Mutations in an antibody Fv modelled against a DUF2087 domain-containing protein

Target sequence: MEDNKMTESEMKFRDATIRNFFDKEGRLKSIPGQKKKKLVLLEHLISKLNAENQYTEKEINAFIKQYHDDFCTIRREFIVQGFMDREDNMYRINGREMWTKWEELK

Starting Fv: VH: QVQLLESGGKLVKPGGSLRLSCAASGFRFAINDMIWIRQAPGKGLEWISYIDNVGNSTIYADSLMGRFTISRDNAKNSLYLQMNSLRTEDTAVYYCARRGNPFGDGGGGYDSLDHWGQGTLVTVSS VL: DIVMTQSPLSLPVTPGEPASISCRSSQSLYNYYYGNVLEWYLQKPGQSPQLLIYLVSNRASGVPDRFSGSGSGTDFTLKISRVEAEDAGVYYCMQNLNRRVTFGGGTKVEIK

The predicted pose of the binder on its target:
Amino acid sequence: MEDNKMTESEMKFRDATIRNFFDKEGRLKSIPGQKKKKLVLLEHLISKLNAENQYTEKEINAFIKQYHDDFCTIRREFIVQGFMDREDNMYRINGREMWTKWEELK
Amino acid sequence: QVQLLESGGKLVKPGGSLRLSCAASGFRFAINDMIWIRQAPGKGLEWISYIDNVGNSTIYADSLMGRFTISRDNAKNSLYLQMNSLRTEDTAVYYCARRGNPFGDGGGGYDSLDHWGQGTLVTVSS
Amino acid sequence: DIVMTQSPLSLPVTPGEPASISCRSSQSLYNYYYGNVLEWYLQKPGQSPQLLIYLVSNRASGVPDRFSGSGSGTDFTLKISRVEAEDAGVYYCMQNLNRRVTFGGGTKVEIK
């Protein structure tokens, strides 16, 4: 139970990363090159979706495009990093146990 | 400057229908989830409905019994609430609110009800 | 739905004195990503509600430092260290754990 709580230091890193990579218009300035920061941003975008819902590819593309034009790259990263699964053109958000976790990276 | 402006509230008879609008300006409307909240005269705040930023996911308070429909048109920066089969207990001031970052940054950070409209009064009476 | 219970319902306060408002939720408001997702709103007379506090203890932009929030899990408190005339109104707590937000019943703060 307590092992799953994010530390204050981790929260500060997350918040600073998000603030640095989003502009005042709410757009993602660029996809971070550093894996740890990229995972923070991917996780943040996933947090904006409804975990109880399923999404078509068009719906996920439209969602991502509100933040960044390269929705194909971000959509692929959602799958590769375990945030989402795809079956029959439907996307669903995985339980956190499946995610590549930035907190575990050095 | 972020603004939300509700309109369409008026006197209607029980059983009637009414469509409320919420016009957004001063921010990228399509980045924010939106919520309708109402307040009956002299009463507290009651959440009514939620719609995600692209209009894909909608959720309603169980008490509405399917009588209301939330929608949005991001090209027109507008949020709507279609109210059908109106009852006297639906009499309230209706607010729209955005789920947005309390620091005013777009899609970054935690989302709260950081901006509310001024409300529009719906009166349901014979 | 998550039930939010506020106390007191009415709070007359002498200017310059402290005030404290309690909010309890029917279940834990802890979210792994954000922590406890509890917010406070003030509705001044004749106005729409405005955000005061988010994530238990963070003041929204422009909110004076006399407002402070605390708590965790199911028990939360809003404190005003020195109440001013402009603080009059109805205070609501709100849980933001999921898309189905719910409000407490409100606490009316009156300046005596």

The site spans target helices bearing Arg14, Glu43 to Lys48, Glu59 to Tyr67, Arg96 and Glu103, along with loops at Asn4 to Met6, Asp23 to Arg27 and Leu49 to Tyr55. All structures and binding outcomes here are computed from modelled complexes, not measured. Numbering is sequential along each chain. Binder residues are labelled VH or VL, and unlabelled residues belong to the target. The starting Fv is the initial running best.

In trial 1, VH Asn56Val/Tyr110Ala is predicted to preserve the interaction, and the running best stays. In CDR-H2, VH Val56 lies against Tyr55 and Glu59 as the asparagine does, suggesting that the amide is dispensable. VH position 110 in CDR-H3 makes no lasting contact with either side chain. Elsewhere, VH Val54 settles against Phe63 while VH Ile31 loses Tyr67.

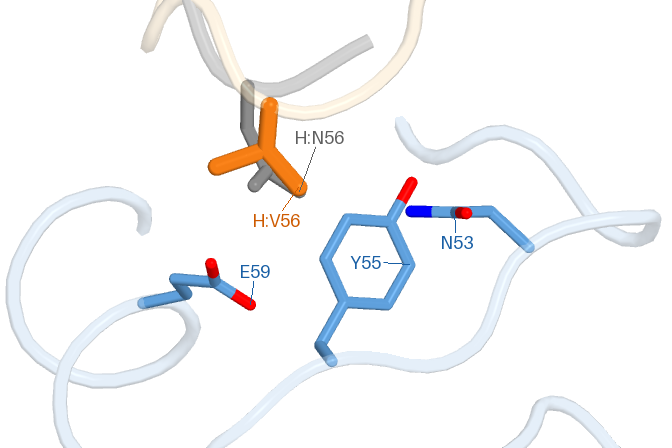
VH Asn56Val beside target Asn53, Tyr55 and Glu59, with the old side chain gray, the new one orange and target residues blue. Each close-up shows one of several predicted models, with close polar atoms joined by dashes; the text goes by what most predictions agree on, which may be fewer bonds.

Applied to the running best in trial 2, VH Val54Leu/VL Arg99Trp disfavors predicted binding and is dropped. The variant cannot be placed reliably on the target. Originally, VH Val54 grazes Ala62, Phe63 and Gln66, and VL Arg99 in CDR-L3 hydrogen-bonds to the backbone of Lys48 and Leu49. Tryptophan is unlikely to reproduce those bonds, although the leucine may share the blame.

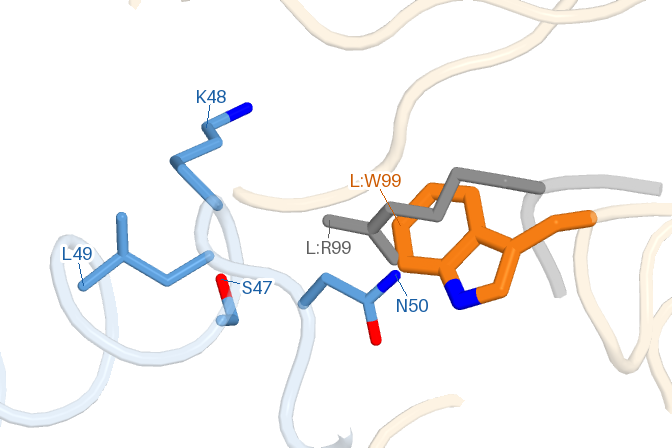
VL Arg99Trp beside target Ser47, Lys48, Leu49 and Asn50.

For VH Ala30Gly/Asn53Ser, in trial 3, the computed effect on binding is negligible, and the pair is not kept. VH position 30 in CDR-H1 only brushes Gln66, before and after. In CDR-H2, VH Asn53 skims Phe63, Gln66 and Tyr67, whereas serine skims Phe63 alone. Such marginal contacts apparently leave little to lose.

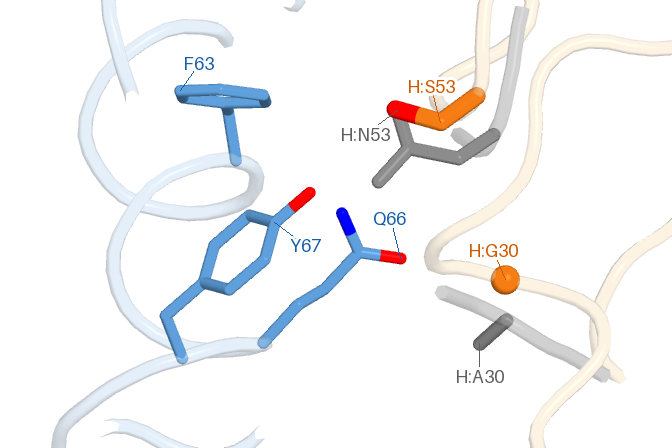
VH Ala30Gly/Asn53Ser beside target Phe63, Gln66 and Tyr67.

In trial 4, VH Asp105Leu/Gly106Val is predicted to weaken binding greatly and is discarded. No dependable complex emerges, although these CDR-H3 residues originally have little contact: VH Asp105 grazes Arg19, and VH Gly106 grazes Lys24 and Gly26. Lost contacts hardly explain the result. The loop may need glycine's flexibility or the aspartate's charge.

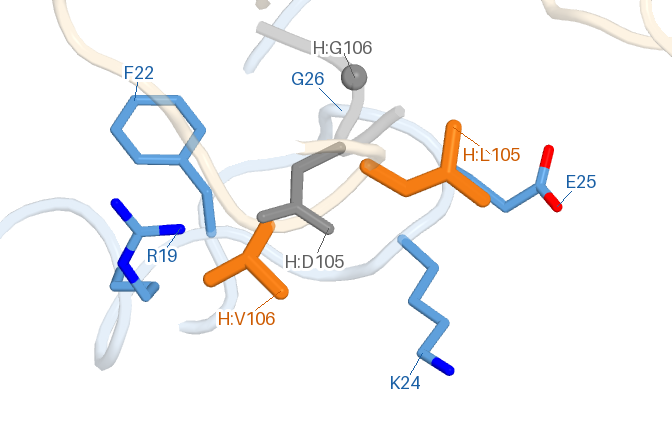
VH Asp105Leu/Gly106Val laid onto the earlier design's pose, near target Arg19, Lys24 and Gly26.

Trial 5 gives VH Ala30Gly/VL Tyr33Gly, which is expected to associate far less readily than the running best and is set aside. Its placement is uncertain. In CDR-L1, VL Tyr33 normally rests against Arg14, Glu43 and Ser47 and makes a backbone hydrogen bond with Arg14. Because VH Ala30Gly is tolerated in trial 3, removal of the aromatic ring is the likelier cause.

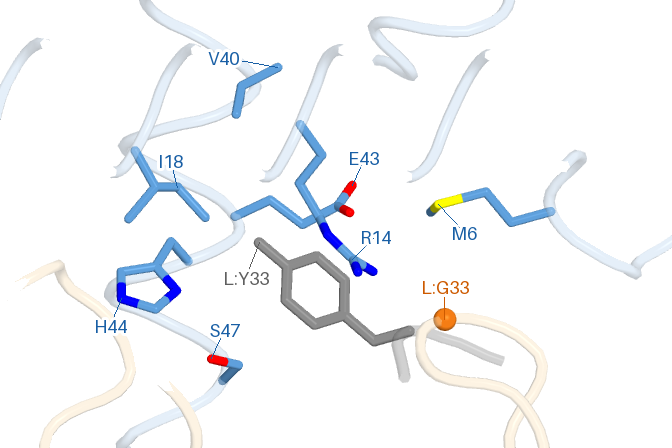
VL Tyr33Gly laid onto the earlier design's pose, near target Arg14, Glu43 and Ser47.

In the VH Ala30Ile/Val54Ala variant of trial 6, the modelled interaction is weakened, so neither mutation is retained. VH Ile30 now presses against Gln66, and VH Asn53 gains a hydrogen bond to it, but VH Ala54 is too short to keep in touch with the target. VH Asn56 also loses Glu59, and VL Arg99 loses its bond to Lys48. The gains at Gln66 seem not to offset these losses.

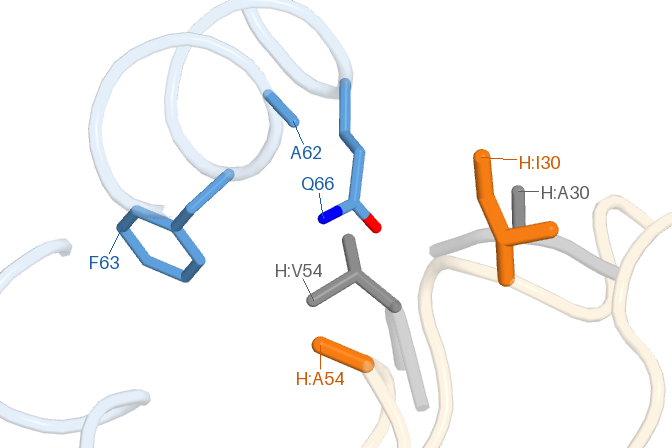
VH Ala30Ile/Val54Ala beside target Ala62, Phe63 and Gln66.

Applied in trial 7, VL Tyr30Ser/Tyr32Gly strongly disfavors predicted binding and is dropped. The model finds no trustworthy arrangement. In the unmutated CDR-L1, VL Tyr30 lies on Lys5, while VL Tyr32 contacts Asn4, Lys5, Met6 and Arg96 and hydrogen-bonds to Arg96 and Glu103. Serine and glycine probably cannot replace that much surface, though the two losses are not separated.

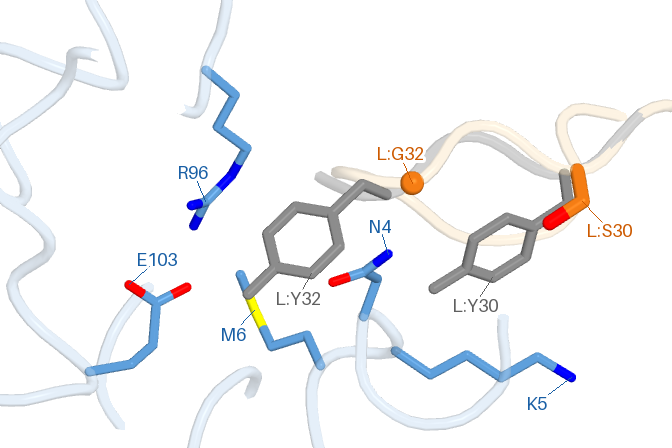
VL Tyr30Ser/Tyr32Gly laid onto the earlier design's pose, near target Asn4, Lys5, Met6, Arg96 and Glu103.

For VH Val54Ile/Asn56Val, in trial 8, the computed effect on binding is highly favorable, and this variant becomes the running best. VH Ile54 packs against Phe63, which the starting valine only grazes. VH Val56 keeps the contacts with Tyr55 and Glu59, and VL Tyr34 gains one with Arg14. Since VH Asn56Val is part of a neutral pair in trial 1, the isoleucine plausibly contributes more, its extra carbon extending toward the aromatic ring. It is not tested alone, however.

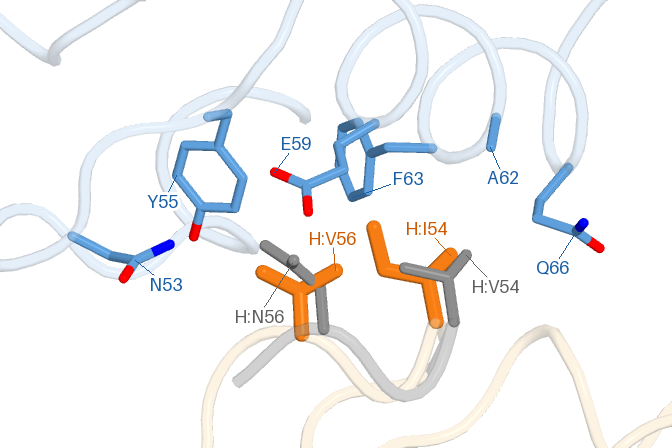
VH Val54Ile/Asn56Val beside target Tyr55, Glu59, Ala62 and Phe63.

In trial 9, VH Arg28Gln/Asp105Tyr is predicted to weaken binding sharply and is not kept. In CDR-H1, VH Arg28 hydrogen-bonds to the backbone of Glu25 and Gln66 and lies against Arg27, despite their shared positive charge. The shorter glutamine merely brushes Glu25 and Arg27. VH Tyr105 gains packing against Arg19, but this either fails to compensate or carries a cost of its own.

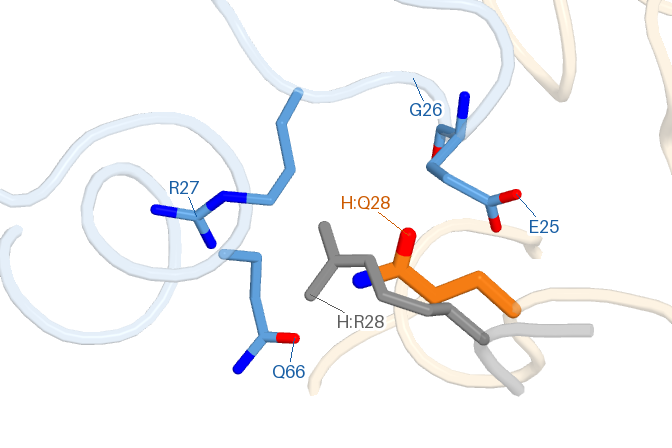
VH Arg28Gln beside target Glu25, Arg27 and Gln66.

Trial 10 gives VH Gly104Tyr/Tyr110Ala, which is expected to associate more readily than the running best and replaces it. In CDR-H3, VH Gly104 has no persistent contact, whereas tyrosine lies against Lys24 and Gly26, a loop surface that may suit a flat ring. VH position 110 remains out of contact, so the new tyrosine is the likelier contributor, though it is not isolated. VL Tyr34 also trades its Arg14 contact for a hydrogen bond to Ser47.

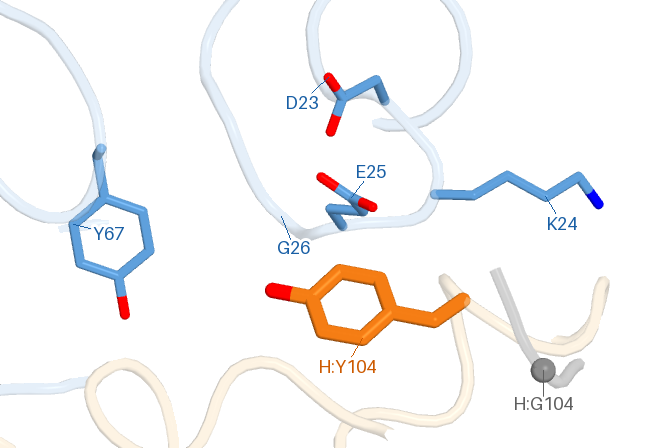
VH Gly104Tyr beside target Lys24, Glu25 and Gly26.

In the VL Tyr32Glu/Tyr33Lys variant of trial 11, the modelled interaction is greatly weakened, and the running best stands. No reliable complex is obtained. The mutations remove one ring from the patch formed by Asn4 to Met6, Arg96 and Glu103, and another from Glu43. Although charged partners are nearby, flexible charged side chains appear to be poor substitutes for these aromatics.

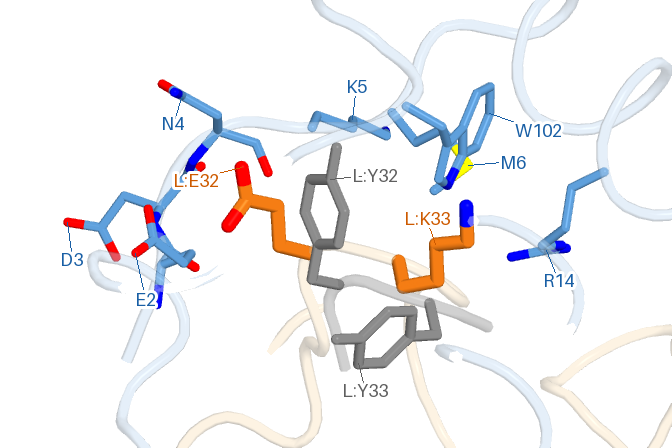
VL Tyr32Glu/Tyr33Lys laid onto the earlier design's pose, near target Asn4, Lys5, Met6 and Arg14.

Applied to the running best in trial 12, VH Arg28Gly/Ser57Gly strongly disfavors predicted binding and is discarded. VH Gly28 loses the arginine's contacts with Glu25, Arg27 and Gln66. In CDR-H2, VH Gly57 gives up the serine's hydrogen bond to Asn50 and only skims Asn53. Both losses could matter, and new packing of VH Ile54 against Ala62 does not make up for them.

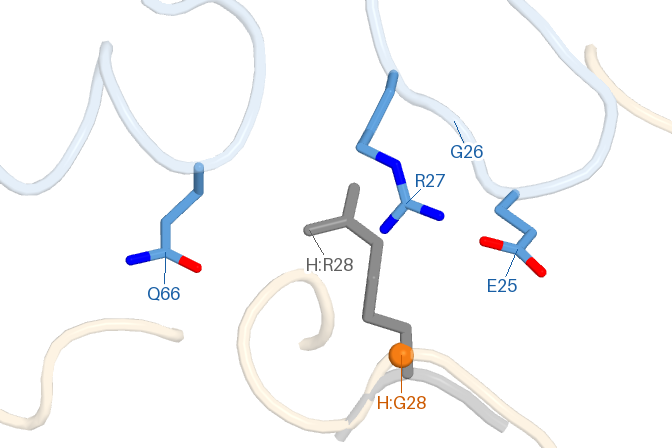
VH Arg28Gly beside target Glu25, Arg27 and Gln66.

For VH Arg28Met/VL Arg99Gln, in trial 13, the computed effect on binding is highly unfavorable, and the pair is dropped. Neither new residue holds a contact. The backbone bonds from VH Arg28 disappear, as do those from VL Arg99 to Ser47, Lys48 and Leu49. The Fv shifts, and VH Tyr104 loses Gly26. Methionine is long but cannot donate side-chain hydrogen bonds, and glutamine is a shorter donor, suggesting that these sites call for both reach and donor groups.

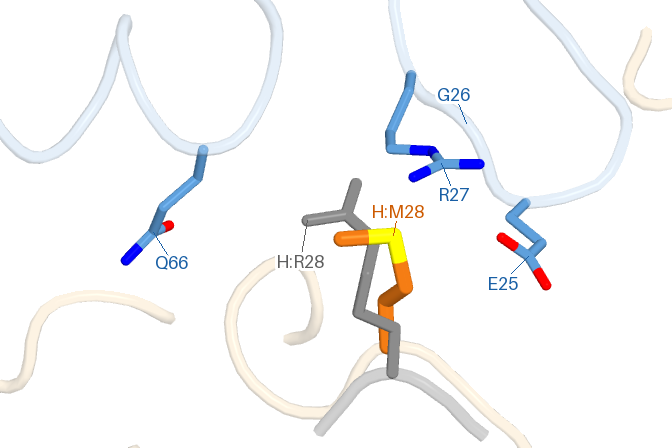
VH Arg28Met beside target Glu25, Arg27 and Gln66.

In trial 14, VH Asp52Thr/VL Tyr32Asp is predicted to weaken binding greatly and is not retained. In CDR-H2, VH Thr52 loses only a glancing contact with Tyr55. VL Asp32 just brushes Asn4, giving up the tyrosine's broad packing and its hydrogen bonds to Arg96 and Glu103. The small acid is the likelier cause, consistent with trials 7 and 11.

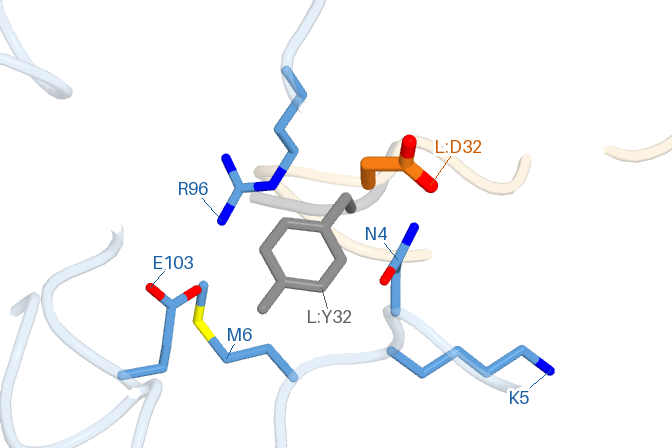
VL Tyr32Asp beside target Asn4, Lys5, Met6, Arg96 and Glu103.

The best design overall carries VH Val54Ile/Asn56Val/Gly104Tyr/Tyr110Ala from trials 8 and 10. It is predicted to bind far better than the starting Fv, with a confidently modelled interface.

Final Fv: VH: QVQLLESGGKLVKPGGSLRLSCAASGFRFAINDMIWIRQAPGKGLEWISYIDNIGVSTIYADSLMGRFTISRDNAKNSLYLQMNSLRTEDTAVYYCARRGNPFYDGGGGADSLDHWGQGTLVTVSS VL: DIVMTQSPLSLPVTPGEPASISCRSSQSLYNYYYGNVLEWYLQKPGQSPQLLIYLVSNRASGVPDRFSGSGSGTDFTLKISRVEAEDAGVYYCMQNLNRRVTFGGGTKVEIK

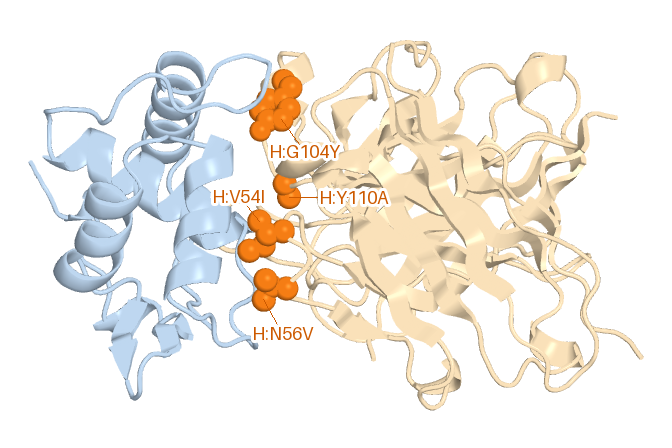
The whole final complex, with the target pale blue, the binder pale orange and side chains that differ from the start as orange spheres.

Against this target, the predictions favor aromatic packing combined with long hydrogen-bond donors, although every inference rests on paired mutations. They favor tyrosine at VL 32 against Asn4 to Met6, Arg96 and Glu103, at VL 33 against Glu43, and at VH 104 against Lys24 and Gly26. They favor arginine at VH 28 and VL 99 to reach the target backbone, and isoleucine at VH 54 against Phe63, accompanied by valine at VH 56. The final model also uses VL Tyr30 against Lys5, VH Ser57 bonded to Asn50, VH Ile31 against Gly26 and Tyr67, VH Phe103 against Asp15, Ile18 and His44, and a salt bridge from VH Asp111 to Lys48. Smaller residues appear tolerated at VH 30, 53 and 110. The predictions argue against small or charged replacements for the CDR-L1 tyrosines, removing either arginine, shortening VH 54, and introducing hydrophobic bulk at VH 105 and 106.